# An antibody Fv against a Corynebacterium threonine/serine exporter family protein

Target sequence: MADNHVEFAQEANTALRFGMLLLSAGASSYRVIRAVKRCARSLGFDKADALVGFNTISCTFHHGEEFRTVSPRW

Starting Fv, numbered sequentially along each chain: VH: EVQLQQSGAELVRAGSSVKMSCKASGYTDIFQMNNWVKQRPGQGLEWIGYILLFIDYIKYNEKFKGKTTLTVDKSSSTAYMQLRSLTSEDSAVYFCAREYFDPDDETTTYWGQGTTLTVSS VL: DISMTQGTSSLSARLGDRVTISCRASQDSGDNVNWYQQKPDGTVSLLIYYASNRASGVPSRFSGSGSGTDYSLTISTLEQEDIATYFCQQGYIGLQTFGGGTKLEIK

Structure prediction before any mutation:
């Protein structure tokens, strides 16, 4: 088990929680997507994609050849 | 425009601790990340770590774990850095650099003016 | 280990010259590379983000380019106010690293 797995998951969850906070505050899908991408870059991801649906978000974070799709659990 | 005000210069004795601050003016409802950066005289920039103001999350450069503690006061948009067990190697200028995750702002990072720390024996 | 290397620590050029400062990353992080300017008084500001985007208020004579592991900052026409030290910086998971800096002086 590599330490990068833990850091990847922690940073991805942090960016996802940010997106959820923006969505719950009434930000448009466009603004949520842009903000999450910027946050992900600041956390060290080289790419992030987000899908915003009705009251939910799904994000895919990339770092080199690794990627992970995360979504909130209710 | 975002401006960061750092606390004033410090002259402290070796073995003691110091706590310095970085306050953003007028910015309370946009999510922020505060970075701390060290620069010894005539040297380059060295990343210490970051702290998020909206979620209790801190990342340290391994080199500075044990030396530093990062905290935040969310209500005032103020980030703090405490340095402990000071030695002459800690004499440096310490910068804060703040990133804002506002989708409408094209500028991503703002820098404070720096805090000069001098550690005397 | 993750590092950024600036090949030149000091550079002298004449007013009006085209100046290029290079930076090499040990790992590809996409275009997650920034450039900063530190003036002689110690003031630091963002010049370029995401490898090639000029920050607000930065003169058009500054440009950034590169991909993969090789990046550069270009000043198309050097001016007196450009006396400064220039740093590249890479964002990486759990780490941010700066290049060693390039001090630019005018002959």
């Amino acid at each position: 088990m590599a330490d990068n797995h833990v850091e990847f998951a922690q940073e991805a969850n942090t960016a996802l929680r940010f997106g959820m906070l923006l969505l719950s505050a009434g930000a448009s899908s466009y603004r949520v997507i842009r903000a999450v991408k910027r946050c992900a870059r600041s956390l060290g991801f080289d790419k992030a994609d987000a899908l915003v649906g009705f009251n939910t978000i799904s994000c895919t974070f990339h770092h080199g050849e690794e990627f992970r799709t995360v979504s909130p659990r209710w | 425009e975002v401006q960061l005000q750092q606390s004033g210069a410090e002259l402290v004795r070796a073995g003691s601790s110091v706590k310095m601050s970085c306050k953003a003016s007028g910015y309370t409802d946009i999510f922020q990340m505060n970075n701390w950066v060290k620069q010894r005289p005539g040297q380059g920039l060295e990343w210490i770590g970051y702290i998020l103001l909206f979620i209790d999350y801190i990342k340290y450069n391994e080199k500075f774990k044990g030396k530093t503690t990062l905290t935040v006061d969310k209500s005032s948009s103020t980030a703090y850095m405490q340095l402990r067990s000071l030695t002459s190697e800690d004499s440096a200028v310490y910068f804060c650099a703040r990133e804002y995750f506002d989708p409408d702002d094209e500028t991503t990072t703002y820098w404070g003016q720096g805090t000069t720390l001098t550690v005397s024996s | 280990d993750i590092s950024m290397t600036q090949g030149t620590s000091s550079l002298s050029a004449r007013l009006g010259d085209r100046v290029t400062i290079s930076c090499r990353a040990s790992q590809d992080s996409g275009d997650n590379v920034n450039w900063y300017q530190q003036k002689p008084d110690g003031t630091v500001s963002l010049l370029i983000y995401y490898a090639s985007n000029r920050a607000s208020g930065v003169p058009s004579r500054f440009s950034g380019s590169g991909s993969g592991t090789d990046y550069s900052l270009t000043i198309s026409t050097l001016e007196q106010e450009d006396i400064a030290t220039y740093f590249c910086q890479q964002g990486y998971i759990g780490l941010q690293t700066f290049g060693g800096g390039t001090k630019l002086e005018i002959k």

All structures and binding outcomes here are computed predictions, and none comes from an assay.

## The heavy loops and light position 92

The mutant heavy F101→Y/light Y92→R is predicted to bind about as well as the starting design. Heavy Y101 keeps the phenylalanine's contacts with target R38, C39 and S42 but loses F18. Light R92 stays against target H63 and adds a salt bridge to D46, while heavy Y50 and K59 lose their bonds to target E11 and E7. Gains and losses may offset each other, and the start remains the running best.

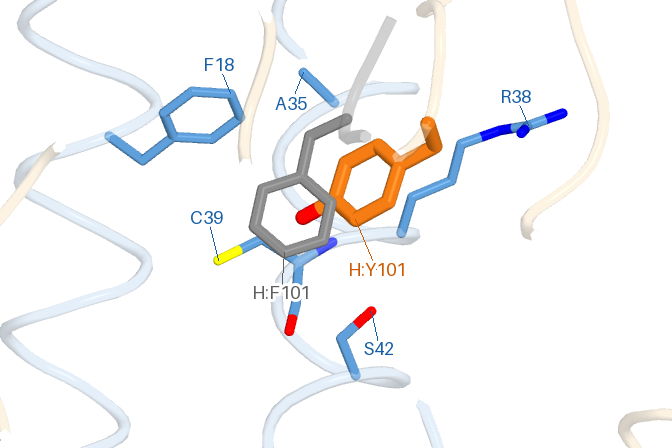
Heavy F101→Y, old side chain in gray and new in orange, with target F18, A35, R38, C39 and S42 in blue. Only one of the repeated predictions is pictured each time, with dashes for its possible hydrogen bonds; the discussion ignores those that don't recur across predictions.

Heavy D104→A is predicted to be tolerated, with no gain. The aspartate's salt bridge to target R31 disappears, the alanine makes no lasting contact, and heavy F54 leaves target F18. The bridge seems dispensable, perhaps because heavy D102 also pairs with R31. The mutation is not kept.

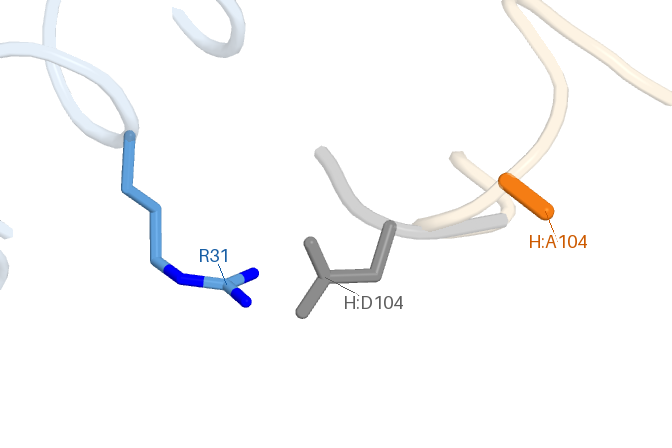
Heavy D104→A with target R31.

With heavy M33→N, predicted binding is much weaker. Methionine rests against target S42 and L43, whereas the shorter, polar asparagine only grazes S42. Heavy Y57 shifts from target Q10 to L43, heavy Y50 loses its hydrogen bond to E11, and heavy I55 leaves R17. An amide probably suits this partly nonpolar spot poorly, and methionine stays.

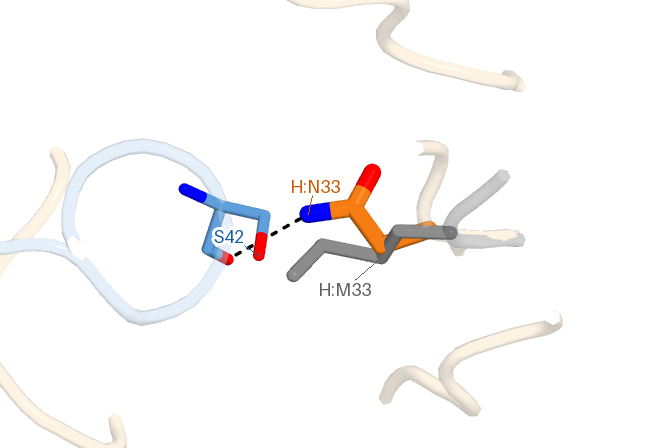
Heavy M33→N with target S42, the old binder overlaid on the new pose.

Heavy E99→H/P103→D is predicted to weaken binding. Heavy H99 loses the glutamate's hydrogen bond to target S42. Heavy D103 forms a salt bridge with target R34 but gives up the proline's fit against R31, R34 and A35. Despite new backbone hydrogen bonds nearby, heavy F101 leaves target F18 and heavy D104 loses R31. Removing a rigid proline may reshape the loop, though either mutation could be responsible. Both are dropped.

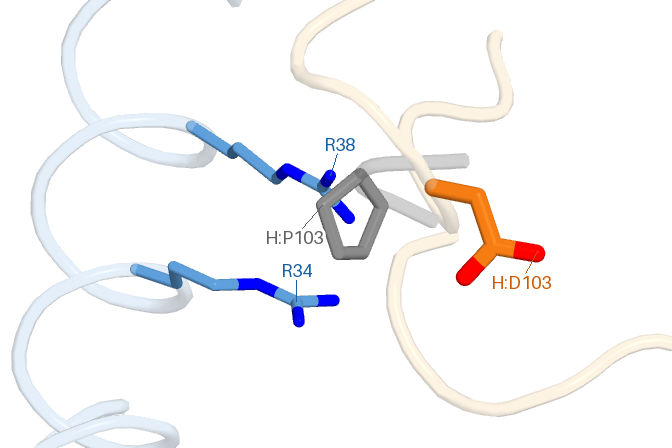
Heavy P103→D with target R34 and R38, the old binder overlaid on the new pose.

Light Y92→H is predicted to strengthen binding. Tyrosine lies against target H63, while the smaller histidine only brushes L43 and G44. No new bond appears, so the contacts do not explain the gain. This mutant becomes the running best.

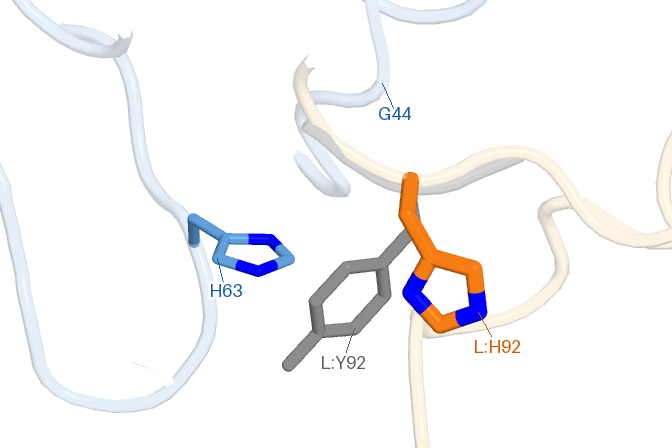
Light Y92→H with target G44 and H63.

Heavy D102→K leaves predicted binding about the same. The salt bridge to target R31 goes, but the backbone hydrogen bond to R38, which needs no particular side chain, survives. Elsewhere, heavy F31 moves from target L21 and L22 toward C39 and S42. Tolerance of a charge reversal suggests that this acid matters little on its own. The running best is unchanged.

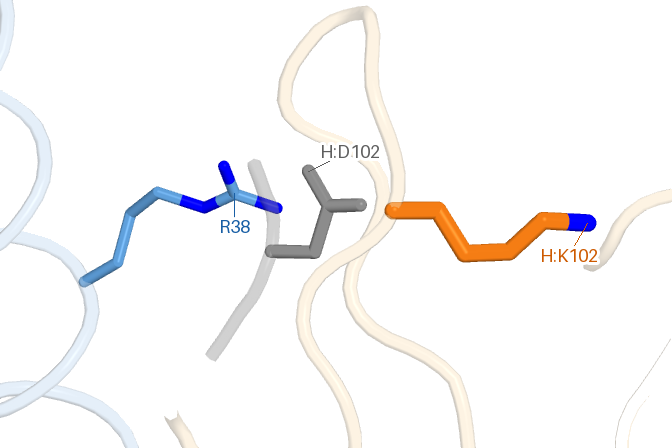
Heavy D102→K with target R38, the old binder overlaid on the new pose.

## Around target F18 and S42

The mutant heavy F101→Y/light G30→Y is predicted to bind far worse. Heavy F101 sits against target F18, C39 and S42, but the tyrosine holds only R38. Light Y30 lies against target D46 and G64, where glycine scarcely reached D46. Heavy F31 again leaves the target leucines, and heavy Y50 loses its bond to E11. The added hydroxyl may fit poorly near target F18, but heavy Y101 was tolerated in an earlier pair, so it cannot take the blame alone. Neither mutation is kept.

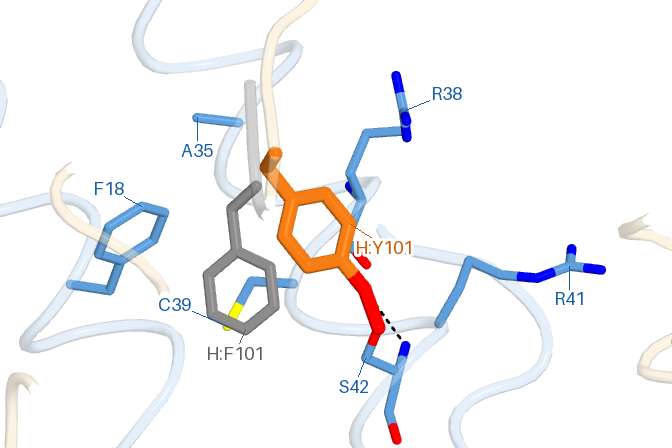
Heavy F101→Y with target F18, A35, R38, C39, R41 and S42.

For heavy F31→H/light G91→L, predicted binding is stronger. Heavy H31 keeps target F18 while giving up L21 and L22. Light L91 settles against target S42, where glycine offered only a faint touch on G44, and light N32 gains a hydrogen bond to the backbone of target F45. Leucine may fill spare room, but the contributions cannot be separated. Both mutations join light H92 in the running best.

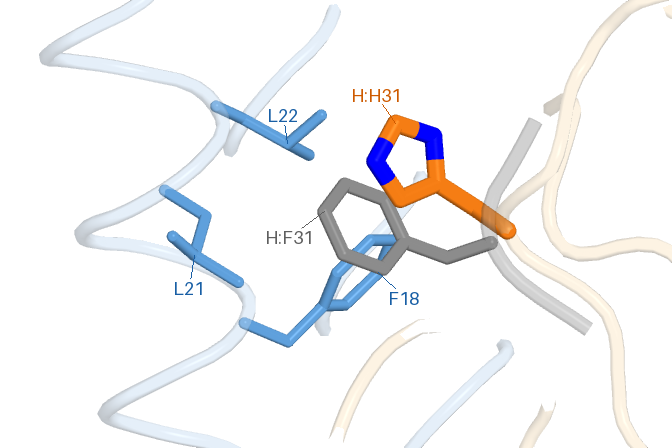
Heavy F31→H with target F18, L21 and L22.

## The light loops and the target's charged residues

Light H92→Y/L95→R makes no clear difference to predicted binding. Either ring at light 92 only skims target L43, G44 and H63. Light R95 forms a salt bridge to target E7, where leucine had no stable contact, and heavy E99 gains one to R41. Meanwhile heavy K59 loses its bridge to target E11, so the charge pairs may largely be trading places. The pair is not adopted.

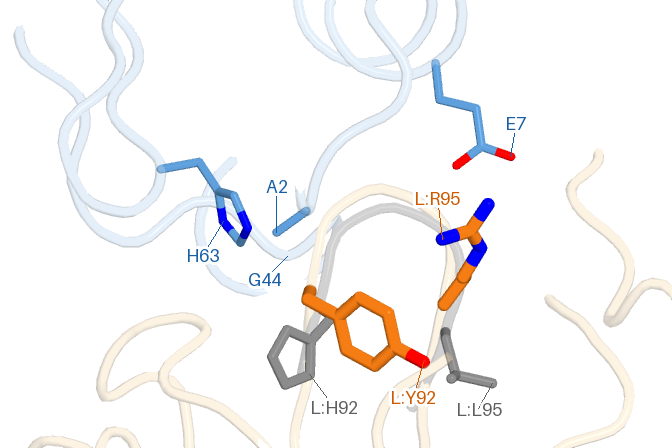
Light H92→Y/L95→R with target A2, E7, G44 and H63.

Light D31→N/L91→A is predicted to be tolerated. Aspartate and asparagine at light 31 both make only marginal contact with target R41. Light A91 loses the leucine's contact with target S42 and just reaches R41 and G44. A large side chain at light 91 therefore seems unnecessary, which cautions against crediting leucine alone for the earlier gain. The running best stands.

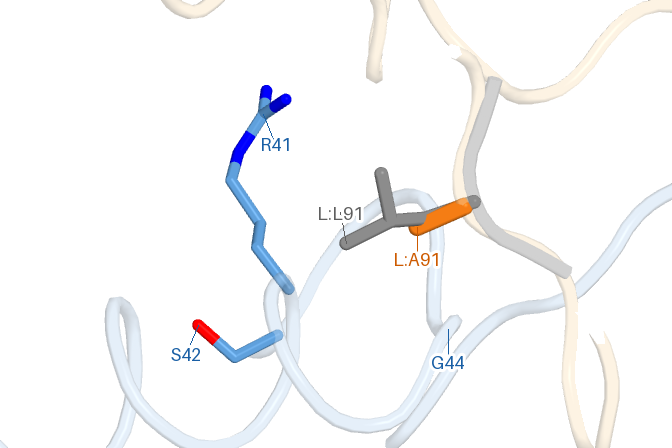
Light L91→A with target R41, S42 and G44.

## The heavy chain along target E11, T14 and L43

Predicted binding holds steady with heavy Y57→R/E99→I. Heavy Y57 lies along target Q10, E11 and T14 and hydrogen-bonds to E11. Arginine keeps T14 and forms a salt bridge with E11, while heavy K59 loses its own. Heavy I99 cannot make the glutamate's hydrogen bond to target S42. That bond appears expendable here, which hints that the proline mutation mattered more in heavy E99→H/P103→D. Neither mutation is carried forward.

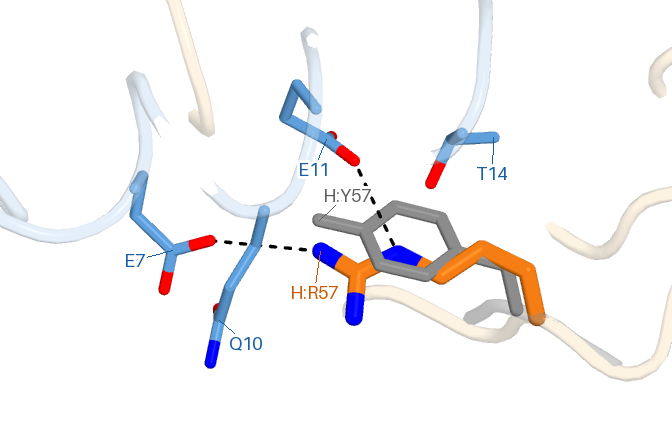
Heavy Y57→R with target E7, Q10, E11 and T14.

The mutant heavy L52→I/light S29→D is predicted to bind neither better nor worse. Leucine at heavy 52 grazes target T14, and isoleucine adds only slight contact with C39 and L43. Light D29 hydrogen-bonds to target H63, where serine just reached D46. Heavy F54 gains target L21 and L22, but heavy E99 loses its bond to S42 and heavy P103 leaves A35. These exchanges seem to balance, and the pair is set aside.

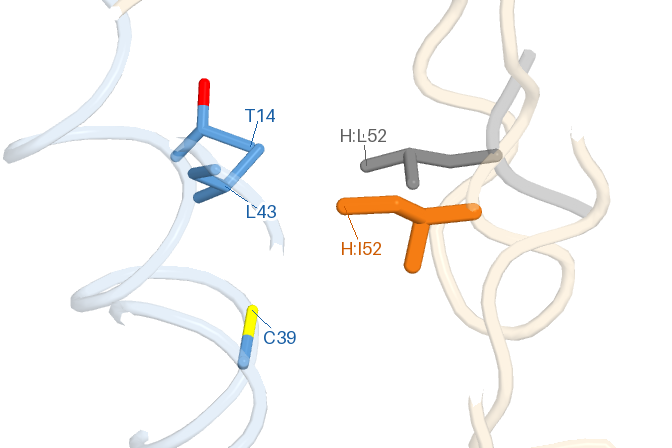
Heavy L52→I with target T14, C39 and L43.

Heavy M33→L is predicted to be neutral. Leucine touches target S42 and L43 more lightly than methionine does, and the other contacts hold. Compared with asparagine, which is similar in size, this suggests that nonpolar character matters more here than close packing. Methionine remains in the running best.

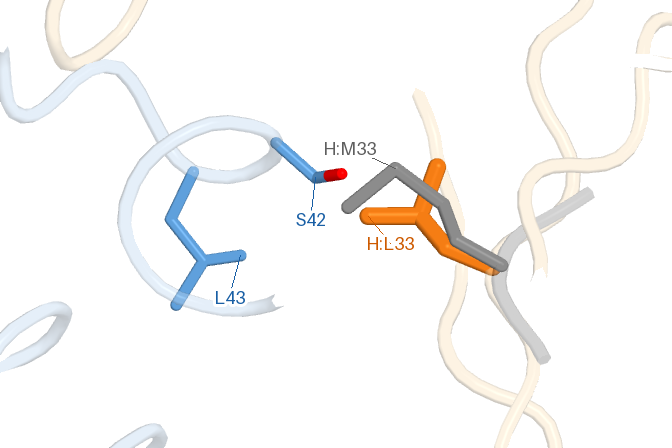
Heavy M33→L with target S42 and L43.

## The light chain along target R41, D46 and H63

On its own, light H92→Y leaves predicted binding essentially unchanged. Tyrosine returns to target H63, which histidine only brushes. Target R41 gains contacts with heavy E99 and light N34 and Y49 while losing its packing with light N32, and light I93 leaves target F8. Histidine's earlier advantage thus seems to depend on the surrounding sequence. It is retained.

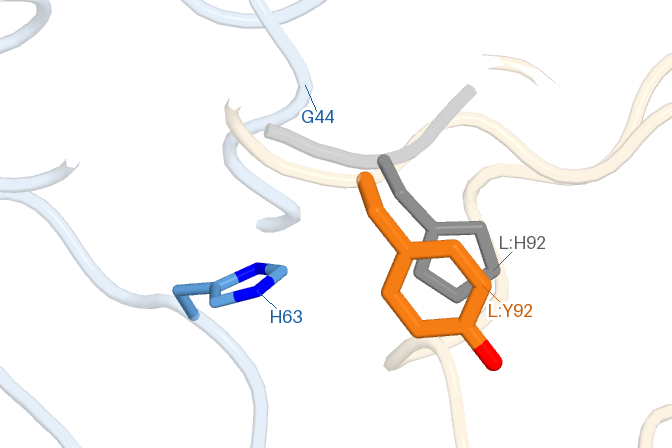
Light H92→Y with target G44 and H63.

Light D31→T is predicted to be tolerated, without benefit. A faint contact with target R41 gives way to an equally faint one with D46. Heavy T108 picks up target R38 and R41, while heavy E99 loses its hydrogen bond to S42. As with asparagine, removing the charge at light 31 appears to cost little. The aspartate stays.

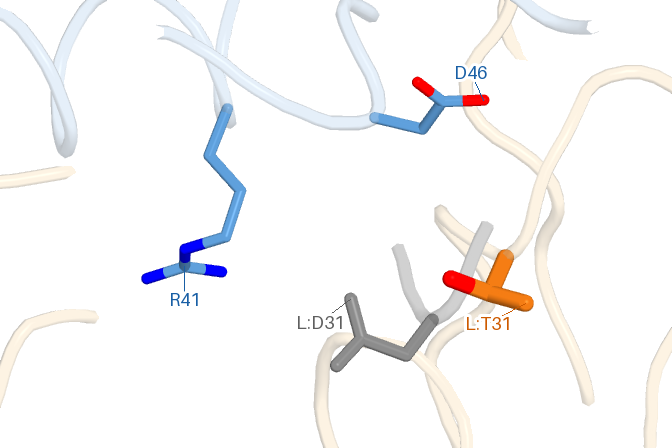
Light D31→T with target R41 and D46.

Light G30→Y alone has no clear effect on predicted binding. The ring covers target D46, H63 and G64, far more than glycine reaches, and light H92 gains a hydrogen bond to H63. There appears to be room for tyrosine. This points to heavy Y101, or the combination, in the earlier large loss, although the background has since changed. The mutation is not kept.

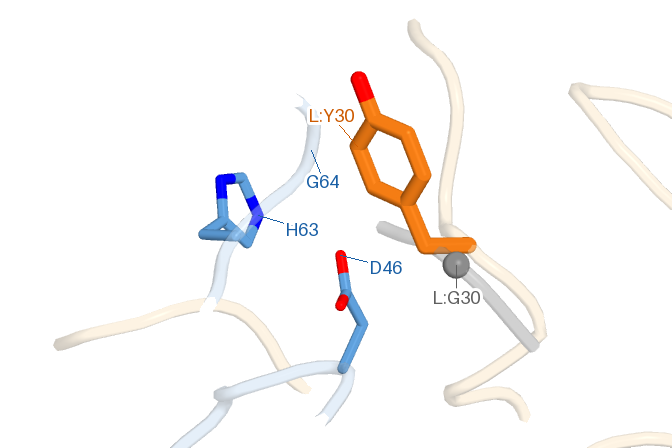
Light G30→Y with target D46, H63 and G64.

With heavy D29→N/light G94→K, predicted binding is about the same. Heavy 29 stays clear of the target in both forms. Light G94 lies close to target E7, E11 and L43, yet the lysine rests against F8 instead of pairing with either acid. Light I93 gains a backbone hydrogen bond with target G44, while heavy Y50 and K59 lose their bonds to E11 and E7, plausibly cancelling any benefit. Neither mutation is adopted.

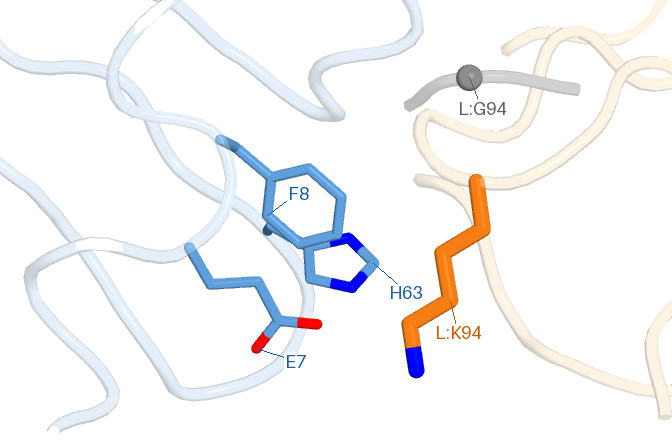
Light G94→K with target E7, F8 and H63.

## The interface as a whole

The best design overall carries heavy F31→H and light G91→L/Y92→H. It is predicted to bind better than the start, and its interface is modelled with confidence.

Its sequence: VH: EVQLQQSGAELVRAGSSVKMSCKASGYTDIHQMNNWVKQRPGQGLEWIGYILLFIDYIKYNEKFKGKTTLTVDKSSSTAYMQLRSLTSEDSAVYFCAREYFDPDDETTTYWGQGTTLTVSS VL: DISMTQGTSSLSARLGDRVTISCRASQDSGDNVNWYQQKPDGTVSLLIYYASNRASGVPSRFSGSGSGTDYSLTISTLEQEDIATYFCQQLHIGLQTFGGGTKLEIK

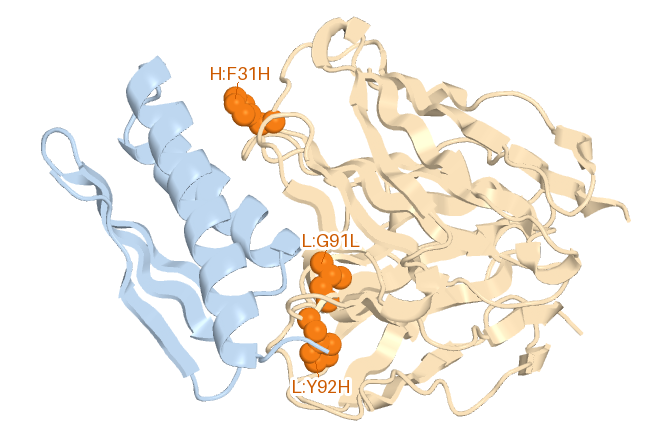
The final complex, target in pale blue and binder in pale orange, with side chains that differ from the start as orange spheres.

The predictions favor nonpolar contact with the target's helices around F18, C39, S42 and L43. Heavy 33 suits methionine or leucine, and heavy 101 is safest as phenylalanine, with heavy H31 and F54 also meeting target F18. Proline at heavy 103, against target R31, R34 and A35, is worth preserving, though it was never changed alone.

Polar contacts surround this core. Heavy Y50, Y57 and K59 engage target E11, with K59 also reaching E7, and arginine can stand in at heavy 57 in the pair tested. Backbone hydrogen bonds from heavy 102 and 105 hold target R38. Light N32 and Y50 meet target R41, and light I93 spans E7, F8, G44, F45 and H63, but these positions are untested. Histidine at heavy 31 and light 92 with leucine at light 91 is the favored combination, although light 91 and 92 accept alternatives.

The predictions argue against asparagine at heavy 33, heavy H99 with D103, and heavy Y101 with light Y30. They give little reason to pursue extra salt bridges: no mutant that adds one is predicted to bind better, and either heavy D102 or D104 can give up its bridge to target R31 at no clear cost.